The target is a DOG1 domain-containing protein from Pentapetalae.

Target sequence: MEKERGNLLKALGTQVAEPLRAMVVGAPLEDAQHLAQRYDRMRQEAEAQAIEVSKRQAKVREMPGNAENAMKLEAAEAKLQDLKTNMNILGKEAAAALSAVEAQQQRLTLQRLIAMVEGGACLSSDSLTNS

Starting minibinder sequence: SPSSFSDIEYEEFREAKERLNVVLALKKFFQIIKKSGLSSEEKKSLLRAFIKRYSSKMSKEQIEELNKIAELL

In silico complex, binder last:
Amino acid sequence: MEKERGNLLKALGTQVAEPLRAMVVGAPLEDAQHLAQRYDRMRQEAEAQAIEVSKRQAKVREMPGNAENAMKLEAAEAKLQDLKTNMNILGKEAAAALSAVEAQQQRLTLQRLIAMVEGGACLSSDSLTNS
Amino acid sequence: SPSSFSDIEYEEFREAKERLNVVLALKKFFQIIKKSGLSSEEKKSLLRAFIKRYSSKMSKEQIEELNKIAELL
């Protein structure tokens, strides 16, 4: 009994520590995971573009009045703004998709827990009392 | 500034991921105890251990609901 309980607790810790992206429970979860991955990649791209903008700002300061440097800075800033806009949209979509899957899975899990309790009642009515 | 990206939206995204992970962990926990052949008292003890382990990552409402289920086991 003590050894079996110890094995179960170890299995519980191992099983429930599995990363989100390694778990496949259906298309809605896969869709939410894909959105989350796209958001992470877009954040990385935006960070890289912010560095590029910073470099181009420094070059404009070093060589004032250079029209090519000014044009390249403006283009880099426009790209960064587009990334920020798209990142905002995608981040909201990813969070909403993850929250929708969470709500669905919580409801299904609660229904299964209730059914387990009621199934015990059908087999033994005393198993559902406060004992 | 590189730090000006939508930190609020990133935090909401991270929180949504964490909440989903806890619910998936609860789902796996249920699958394990359902198949285990454990007594009601053993199942109750394990559910209380689950609540304790993940309490910092659950809402007050989730904790209250799981505690009610633990009492019914």

Every structure and every verdict on binding here comes from computational prediction, not from measurement.

What does valine in place of Ala16, in the binder's first helix, do?

Prediction: It is inferior to the starting design by the score. Alanine rests against the target's Ala95 and Leu98, while valine touches Leu98 and Ser99. The binder also loses Glu9's salt bridge to target Lys92 and Arg19's hydrogen bond to target Ser99. A branched side chain may be too bulky here.

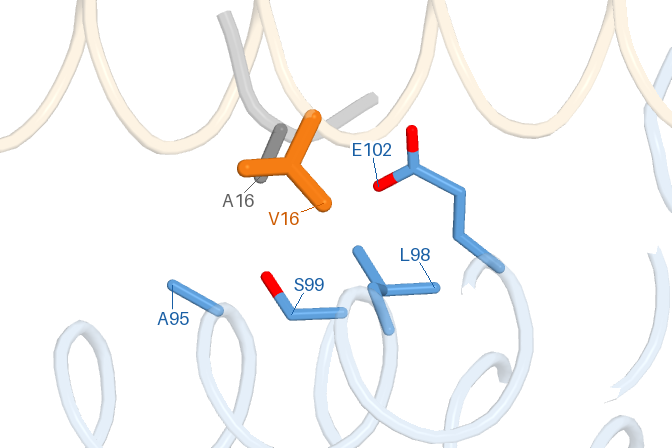
Valine (orange) in place of Ala16 (gray), with target Ala95, Leu98 and Ser99 (blue). Only one of the repeated predictions is pictured each time, with dashes for its possible hydrogen bonds; the discussion ignores those that don't recur across predictions.

How does the binder fare with asparagine in place of Arg19 and glutamate in place of Asn21, both in the first helix?

Prediction: It is expected to bind far worse, and cannot be placed reliably on the target. Arg19 makes a salt bridge with target Glu102 and a hydrogen bond to Ser99, whereas Asn21 has no stable contact. Short, neutral asparagine cannot supply that bridge, a plausible cause, although the mutations are not separated.

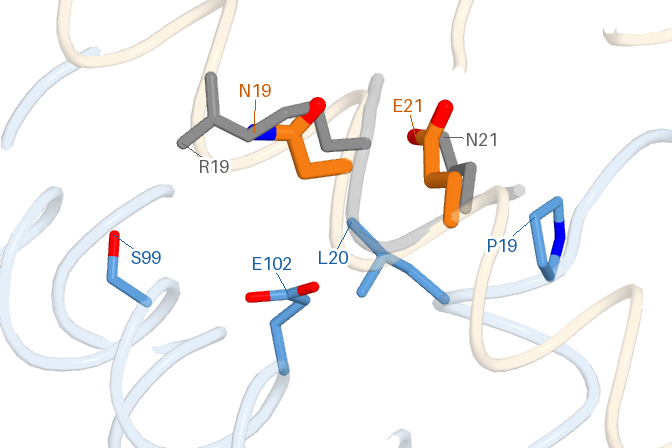
Asparagine in place of Arg19 and glutamate in place of Asn21, with target Pro19, Leu20, Ser99 and Glu102.

What about tyrosine in place of Lys17 and methionine in place of Phe30, along the same helix?

Prediction: The pair is far inferior by the score, leaving the binding mode uncertain. In the incumbent, still the starting design, Lys17 grazes target Asp40 and Leu98, and Phe30 lies against Arg112, Leu113 and Met116. These contacts do not reveal which mutation is responsible.

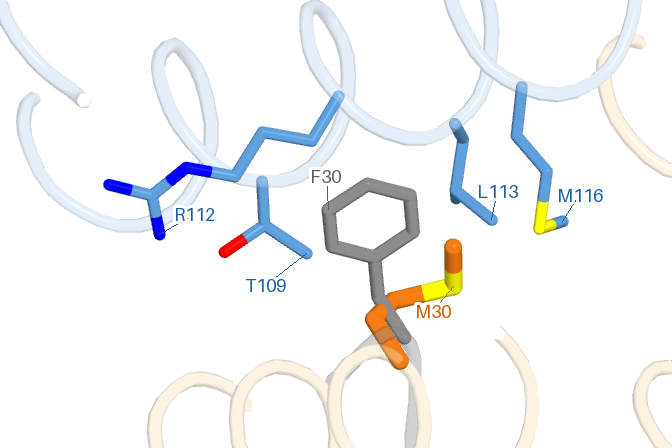
Methionine in place of Phe30, with target Arg112, Leu113 and Met116.

Can the first helix take leucine in place of Lys27 and threonine in place of Lys28?

Prediction: Modelled binding is much worse, and no dependable complex emerges. Lys27 hydrogen-bonds to target Gln105, despite sitting near the similarly charged Arg112, and Lys28 touches target Gln15. Leucine cannot make that bond, and threonine is less suited to a helix than lysine. Either could contribute.

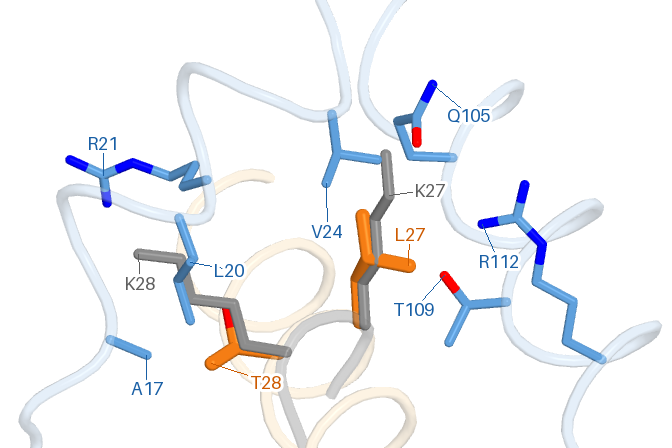
Leucine in place of Lys27 and threonine in place of Lys28, with target Leu20, Gln105 and Arg112.

What follows from glutamate in place of Arg19, with phenylalanine in place of Glu65 in the third helix?

Prediction: The design is far inferior by the score, and its placement is unreliable. Glu65 normally leans on target Leu110. Glutamate at 19 would face target Glu102, turning attraction into repulsion. Both trials that remove Arg19 fare badly, suggesting that it matters, though each includes a second mutation.

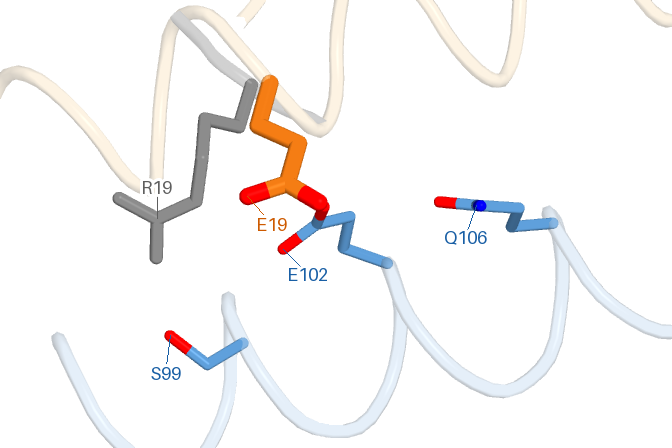
Glutamate in place of Arg19, laid onto the earlier design's pose, with target Ser99, Glu102 and Gln106.

Does arginine in place of Ser40, in the binder's second helix, make a difference?

Prediction: It is predicted to bind better, and becomes the incumbent. Serine has no lasting contact, and arginine only brushes target Gly120. Binder Lys27 no longer sits close to target Arg112, which may ease repulsion, but these small changes do not clearly explain the gain.

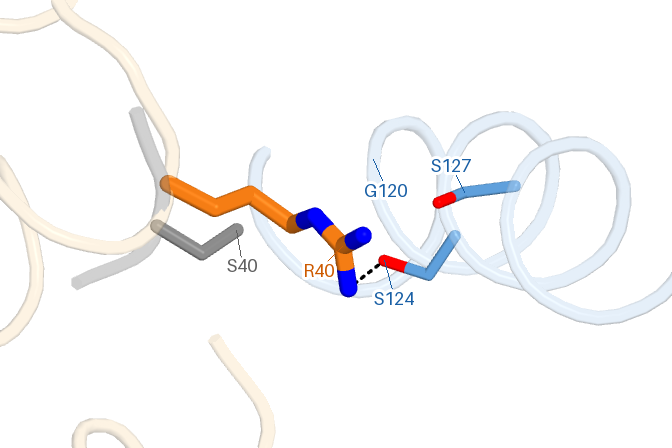
Arginine in place of Ser40, with target Gly120, Ser124 and Ser127.

How do tyrosine in place of Phe13 and glycine in place of Lys27, both in the first helix, compare with the incumbent?

Prediction: Together they are inferior by the score. Tyrosine keeps phenylalanine's packing against target Ala36, Tyr39, Asp40, Ala94 and Leu98, and adds hydrogen bonds to Asp40 and the backbone of Ala36. Glycine gives up lysine's contacts with target Met23 and Gln105 and only skims Thr109, making it the likelier liability.

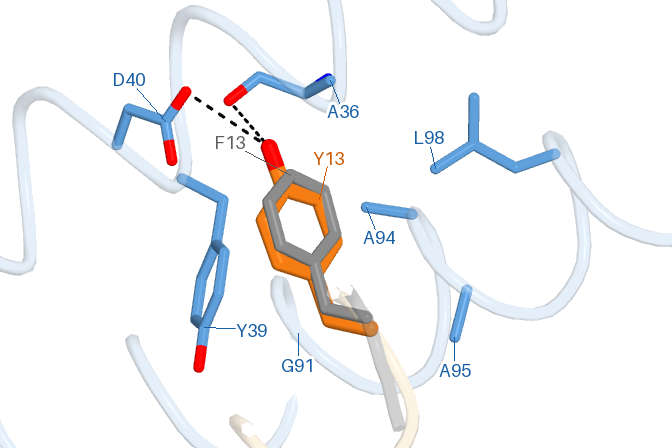
Tyrosine in place of Phe13, with target Ala36, Tyr39, Asp40 and Leu98.

What happens with phenylalanine in place of Leu20 and methionine in place of Leu24, a turn apart on the first helix?

Prediction: This pair is superior by the score and is carried forward. Leucine at 20 touches target Val101 and Glu102, while the larger ring reaches Leu29, Gln33, Leu98 and Val101. Position 24 goes from marginal contact to resting on target Leu29 and Gln105. Fuller coverage of this largely hydrophobic patch probably helps, though the credit cannot be divided.

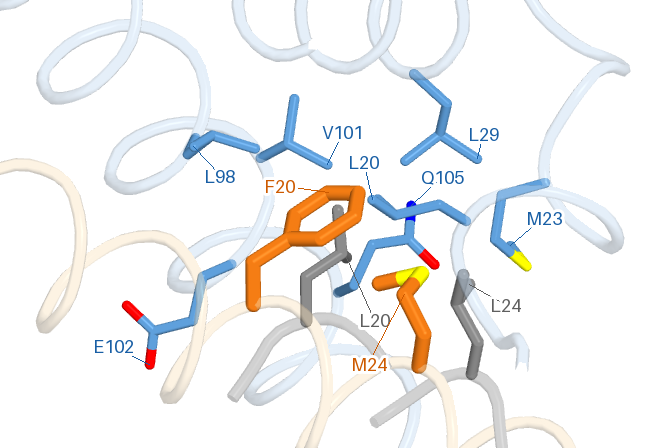
Phenylalanine in place of Leu20 and methionine in place of Leu24, with target Leu29, Leu98, Val101 and Gln105.

On this new incumbent, what do tyrosine in place of Phe13 and glycine in place of Lys27 do?

Prediction: Binding is again computed to be worse. Tyrosine hydrogen-bonds to target Asp40, but glycine has no side chain to reach Gln105. The binder's Phe20 also loses target Gln33, Met24 loses Leu29, and Gln62 loses its hydrogen bond to Gln106, suggesting a disturbance beyond the mutated sites.

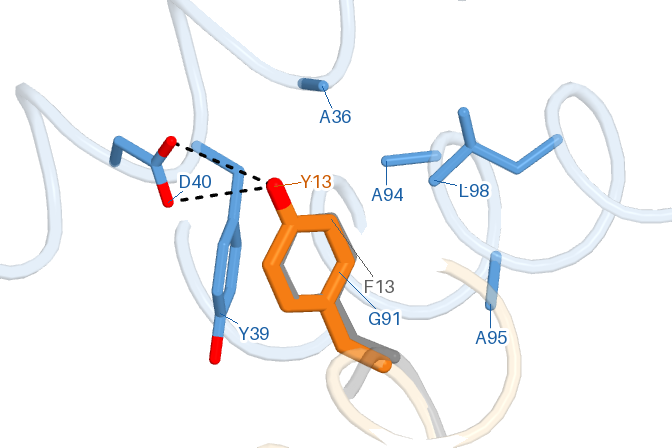
Tyrosine in place of Phe13, with target Tyr39, Asp40, Ala94 and Leu98.

What comes of combining aspartate in place of Tyr10 in the opening loop, tyrosine in place of Phe13, and threonine in place of Gln62 in the third helix?

Prediction: The combination is predicted to bind better and takes over as incumbent. Tyr10 merely lies against target Arg43, whereas aspartate forms a salt bridge with it and hydrogen-bonds to Tyr39. Tyr13 hydrogen-bonds to target Asp40 and the Ala36 backbone, and Thr62 retains glutamine's bond to Gln106. The new polar pairings plausibly outweigh binder Arg14's approach to the like-charged Arg43, but no mutation is tested alone.

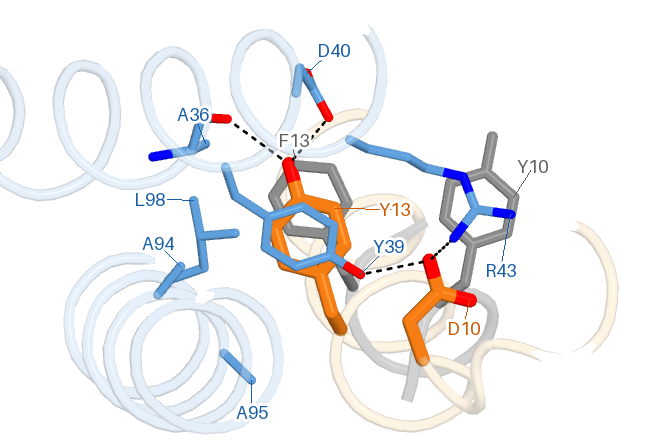
Aspartate in place of Tyr10 and tyrosine in place of Phe13, with target Ala36, Tyr39, Asp40 and Arg43.

How does the first helix respond to glycine in place of Lys27 and arginine in place of Lys28?

Prediction: The variant is inferior by the score. Arginine finds target Met23, where Lys28 has no stable partner in the incumbent. That apparently does not make up for glycine, which drops the hydrogen bond to target Gln105. Binder Phe20 again loses target Gln33.

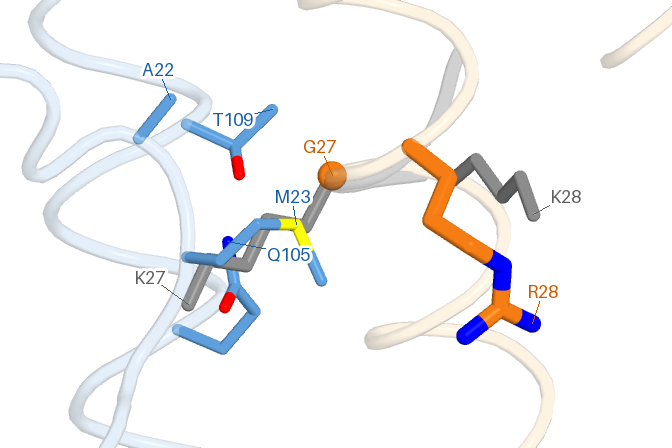
Glycine in place of Lys27 and arginine in place of Lys28, with the old binder laid onto the new pose, beside target Met23 and Gln105.

What is the effect of alanine in place of Val23, midway along the first helix?

Prediction: The score is essentially unchanged, and the incumbent stays. Valine touches target Glu102, Gln105 and Gln106, and alanine reaches only Glu102. Nonpolar packing against these polar side chains seems to contribute little.

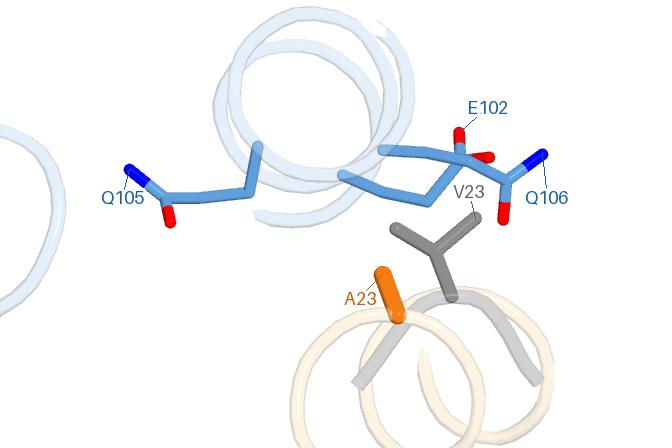
Alanine in place of Val23, with target Glu102, Gln105 and Gln106.

What does glycine in place of Lys27 do on its own?

Prediction: It is expected to bind worse. The hydrogen bond to target Gln105 gives way to faint contacts with Met23, Gln105 and Thr109, and binder Phe20 parts from target Gln33. Glycine both removes a side chain and tends to loosen helices. This isolated cost could account for the earlier setbacks that include it.

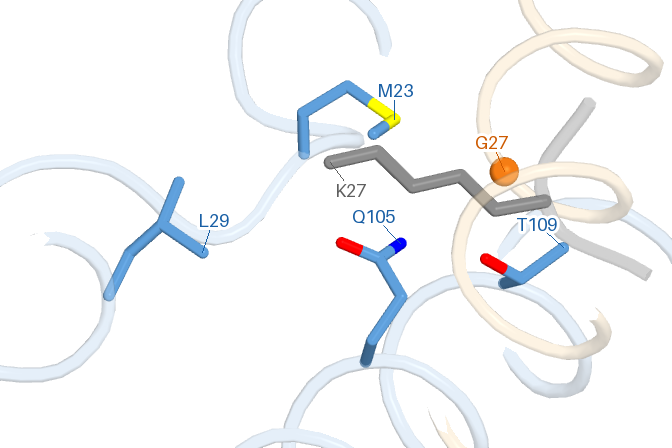
Glycine in place of Lys27, with target Met23, Gln105 and Thr109.

And alanine in place of Lys34, late in the first helix?

Prediction: The two designs are about level by the score, so lysine remains. Neither side chain holds a contact with the target, which fits the lack of effect.

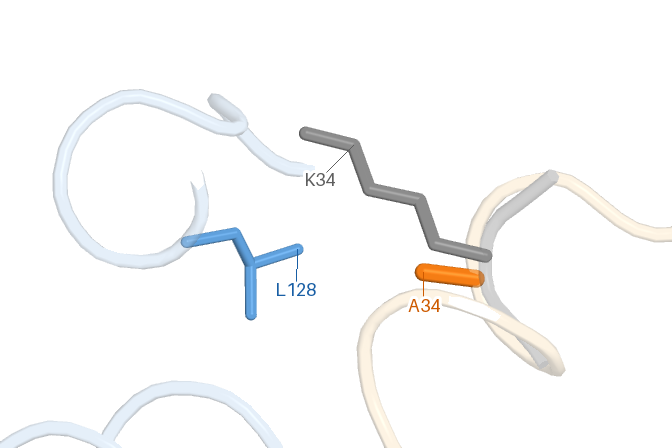
Alanine in place of Lys34, with target Leu128.

What results from valine in place of Ile8 in the opening loop, with threonine in place of Lys17 and isoleucine in place of Leu26 in the first helix?

Prediction: Computed binding is far worse, with no trustworthy arrangement of the two proteins. In the incumbent, Ile8 has no regular partner, Lys17 forms a salt bridge with target Asp40 and touches Leu98, and Leu26 rests on Thr109. Threonine and isoleucine both branch close to the backbone and might strain the helix, but the cause is unresolved.

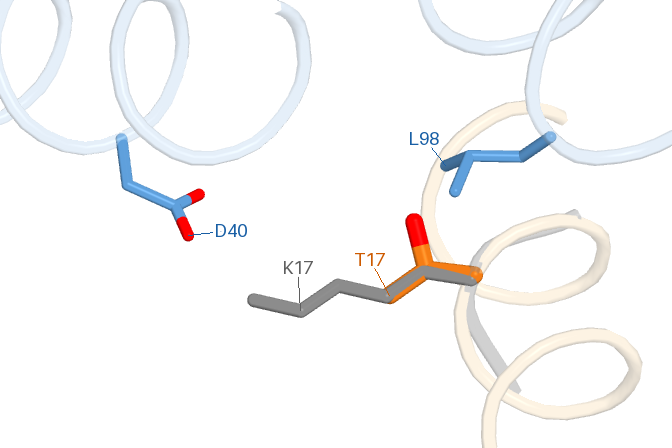
Threonine in place of Lys17, laid onto the earlier design's pose, with target Asp40 and Leu98.

How does alanine in place of Val23 fare alongside arginine in place of Lys68, in the third helix?

Prediction: It is comparable by the score and is not adopted. Alanine again keeps only target Glu102, and neither residue at 68 engages the target steadily. Binder Lys27 loses its hydrogen bond to Gln105 without evident cost, so glycine's penalty there probably involves more than that bond.

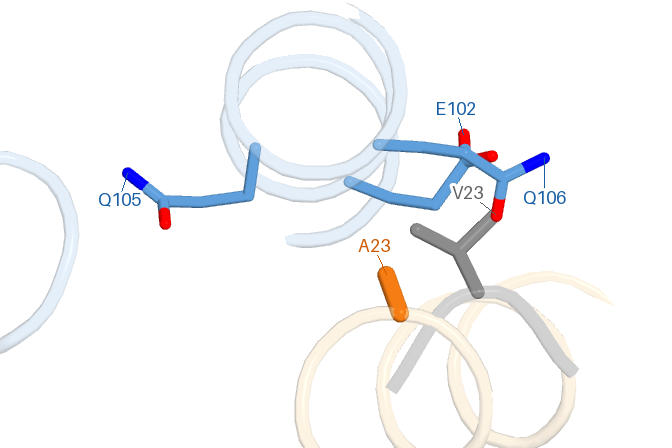
Alanine in place of Val23, with target Glu102, Gln105 and Gln106.

What changes with histidine in place of Lys17 and glutamine in place of Phe30?

Prediction: Modelled binding is about the same, and the incumbent holds. Histidine keeps target Leu98 but loses the salt bridge to Asp40. Glutamine retains target Arg112 and Leu113 and trades Met116 for Thr109, while binder Leu73 picks up Met116. Neither the bridge nor the aromatic ring appears essential.

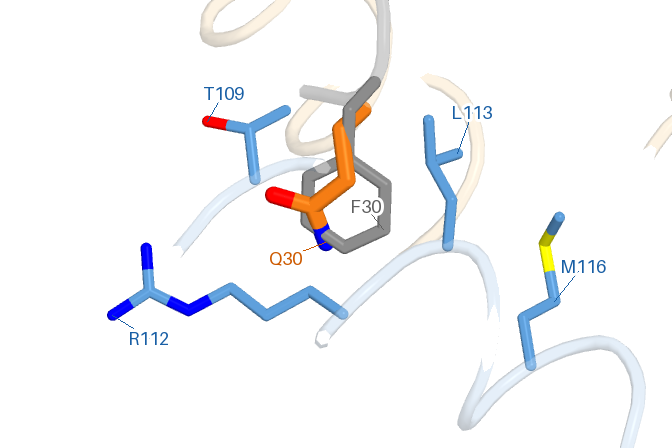
Glutamine in place of Phe30, with target Thr109, Arg112, Leu113 and Met116.

What about proline in place of Ile8, threonine in place of Phe30, and lysine in place of Leu72 at the end of the third helix?

Prediction: The score scarcely moves, and none is kept. Position 8 still has no firm contact. Threonine touches target Thr109 and Leu113 but gives up Arg112 and Met116. Lysine rests on target Val117 as leucine does, presumably through the hydrocarbon part of its side chain.

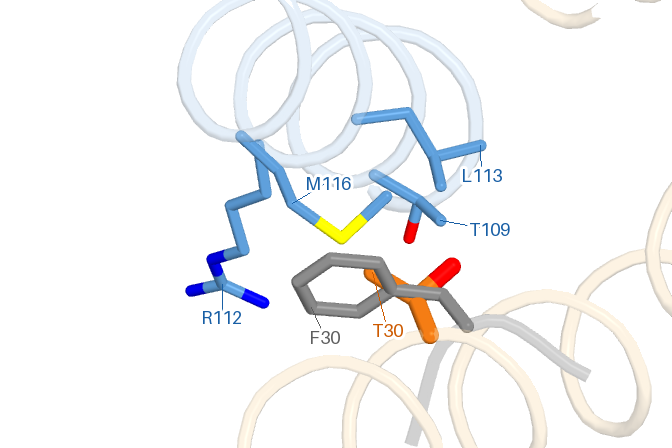
Threonine in place of Phe30, with target Thr109, Arg112, Leu113 and Met116.

How does the binder do with alanine in place of Ser6 and leucine in place of Ile8 in the opening loop, plus glutamate in place of Leu66 in the third helix?

Prediction: It is far inferior by the score, and shifts on the target. Position 6 swaps a glancing contact with target Arg43 for one with Glu47, and Leu8 settles on Ala46 and Glu47. Binder Asp10 loses its side-chain hydrogen bond to target Tyr39, and Glu9 approaches the similarly negative Asp40. Glu66 hardly reaches target Leu110, where leucine packs. Both the rearranged loop and a charge facing hydrophobic surface could hurt.

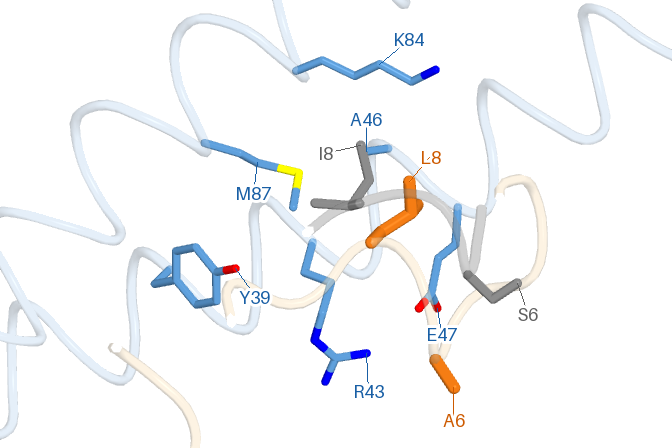
Alanine in place of Ser6 and leucine in place of Ile8, with target Tyr39, Arg43, Ala46 and Glu47.

The best design overall is the last incumbent, carrying Asp10, Tyr13, Phe20, Met24, Arg40 and Thr62. It is predicted to bind far better than the starting design, with a confidently modelled interface.

Final sequence: SPSSFSDIEDEEYREAKERFNVVMALKKFFQIIKKSGLSREEKKSLLRAFIKRYSSKMSKETIEELNKIAELL

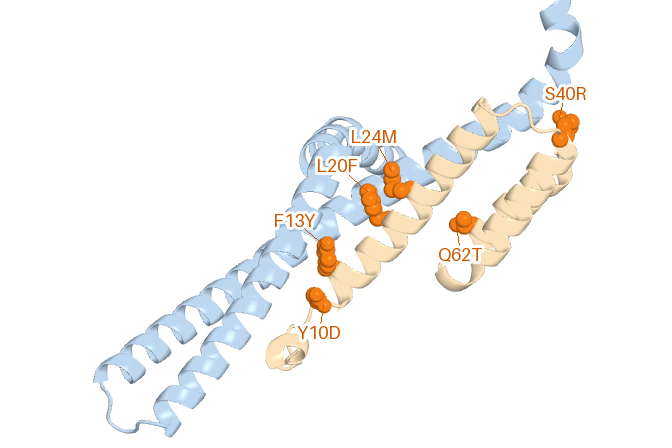
The final complex, with the target pale blue, the binder pale orange, and side chains that differ from the start as orange spheres.

For this target, the predictions favor a long first helix that combines hydrophobic packing with matched polar groups. Binder position 13 suits an aromatic ring among target Ala36, Tyr39, Ala94 and Leu98, with tyrosine also bonding to Asp40. Large nonpolar residues at 20 and 24 cover the patch around target Leu29 and Val101, while 16 is best kept small. Aspartate at 10 complements target Arg43, arginine at 19 complements Glu102, and lysine at 27 reaches Gln105. Arginine at 40 is favored too, for unclear reasons.

At the edges, binder Phe5 rests on target Ala46 and Met87, Thr62 bonds to Gln106, and Leu66 and Ile69 meet Leu110, Leu113 and Ile114. Binder positions 23, 34, 68 and 72 tolerate the replacements tried, and 30 can take glutamine or threonine. The predictions argue most directly against valine at 16 and glycine at 27. Evidence from combined mutations also cautions against removing Arg19, putting tyrosine or threonine at 17, or placing a negative charge at 66.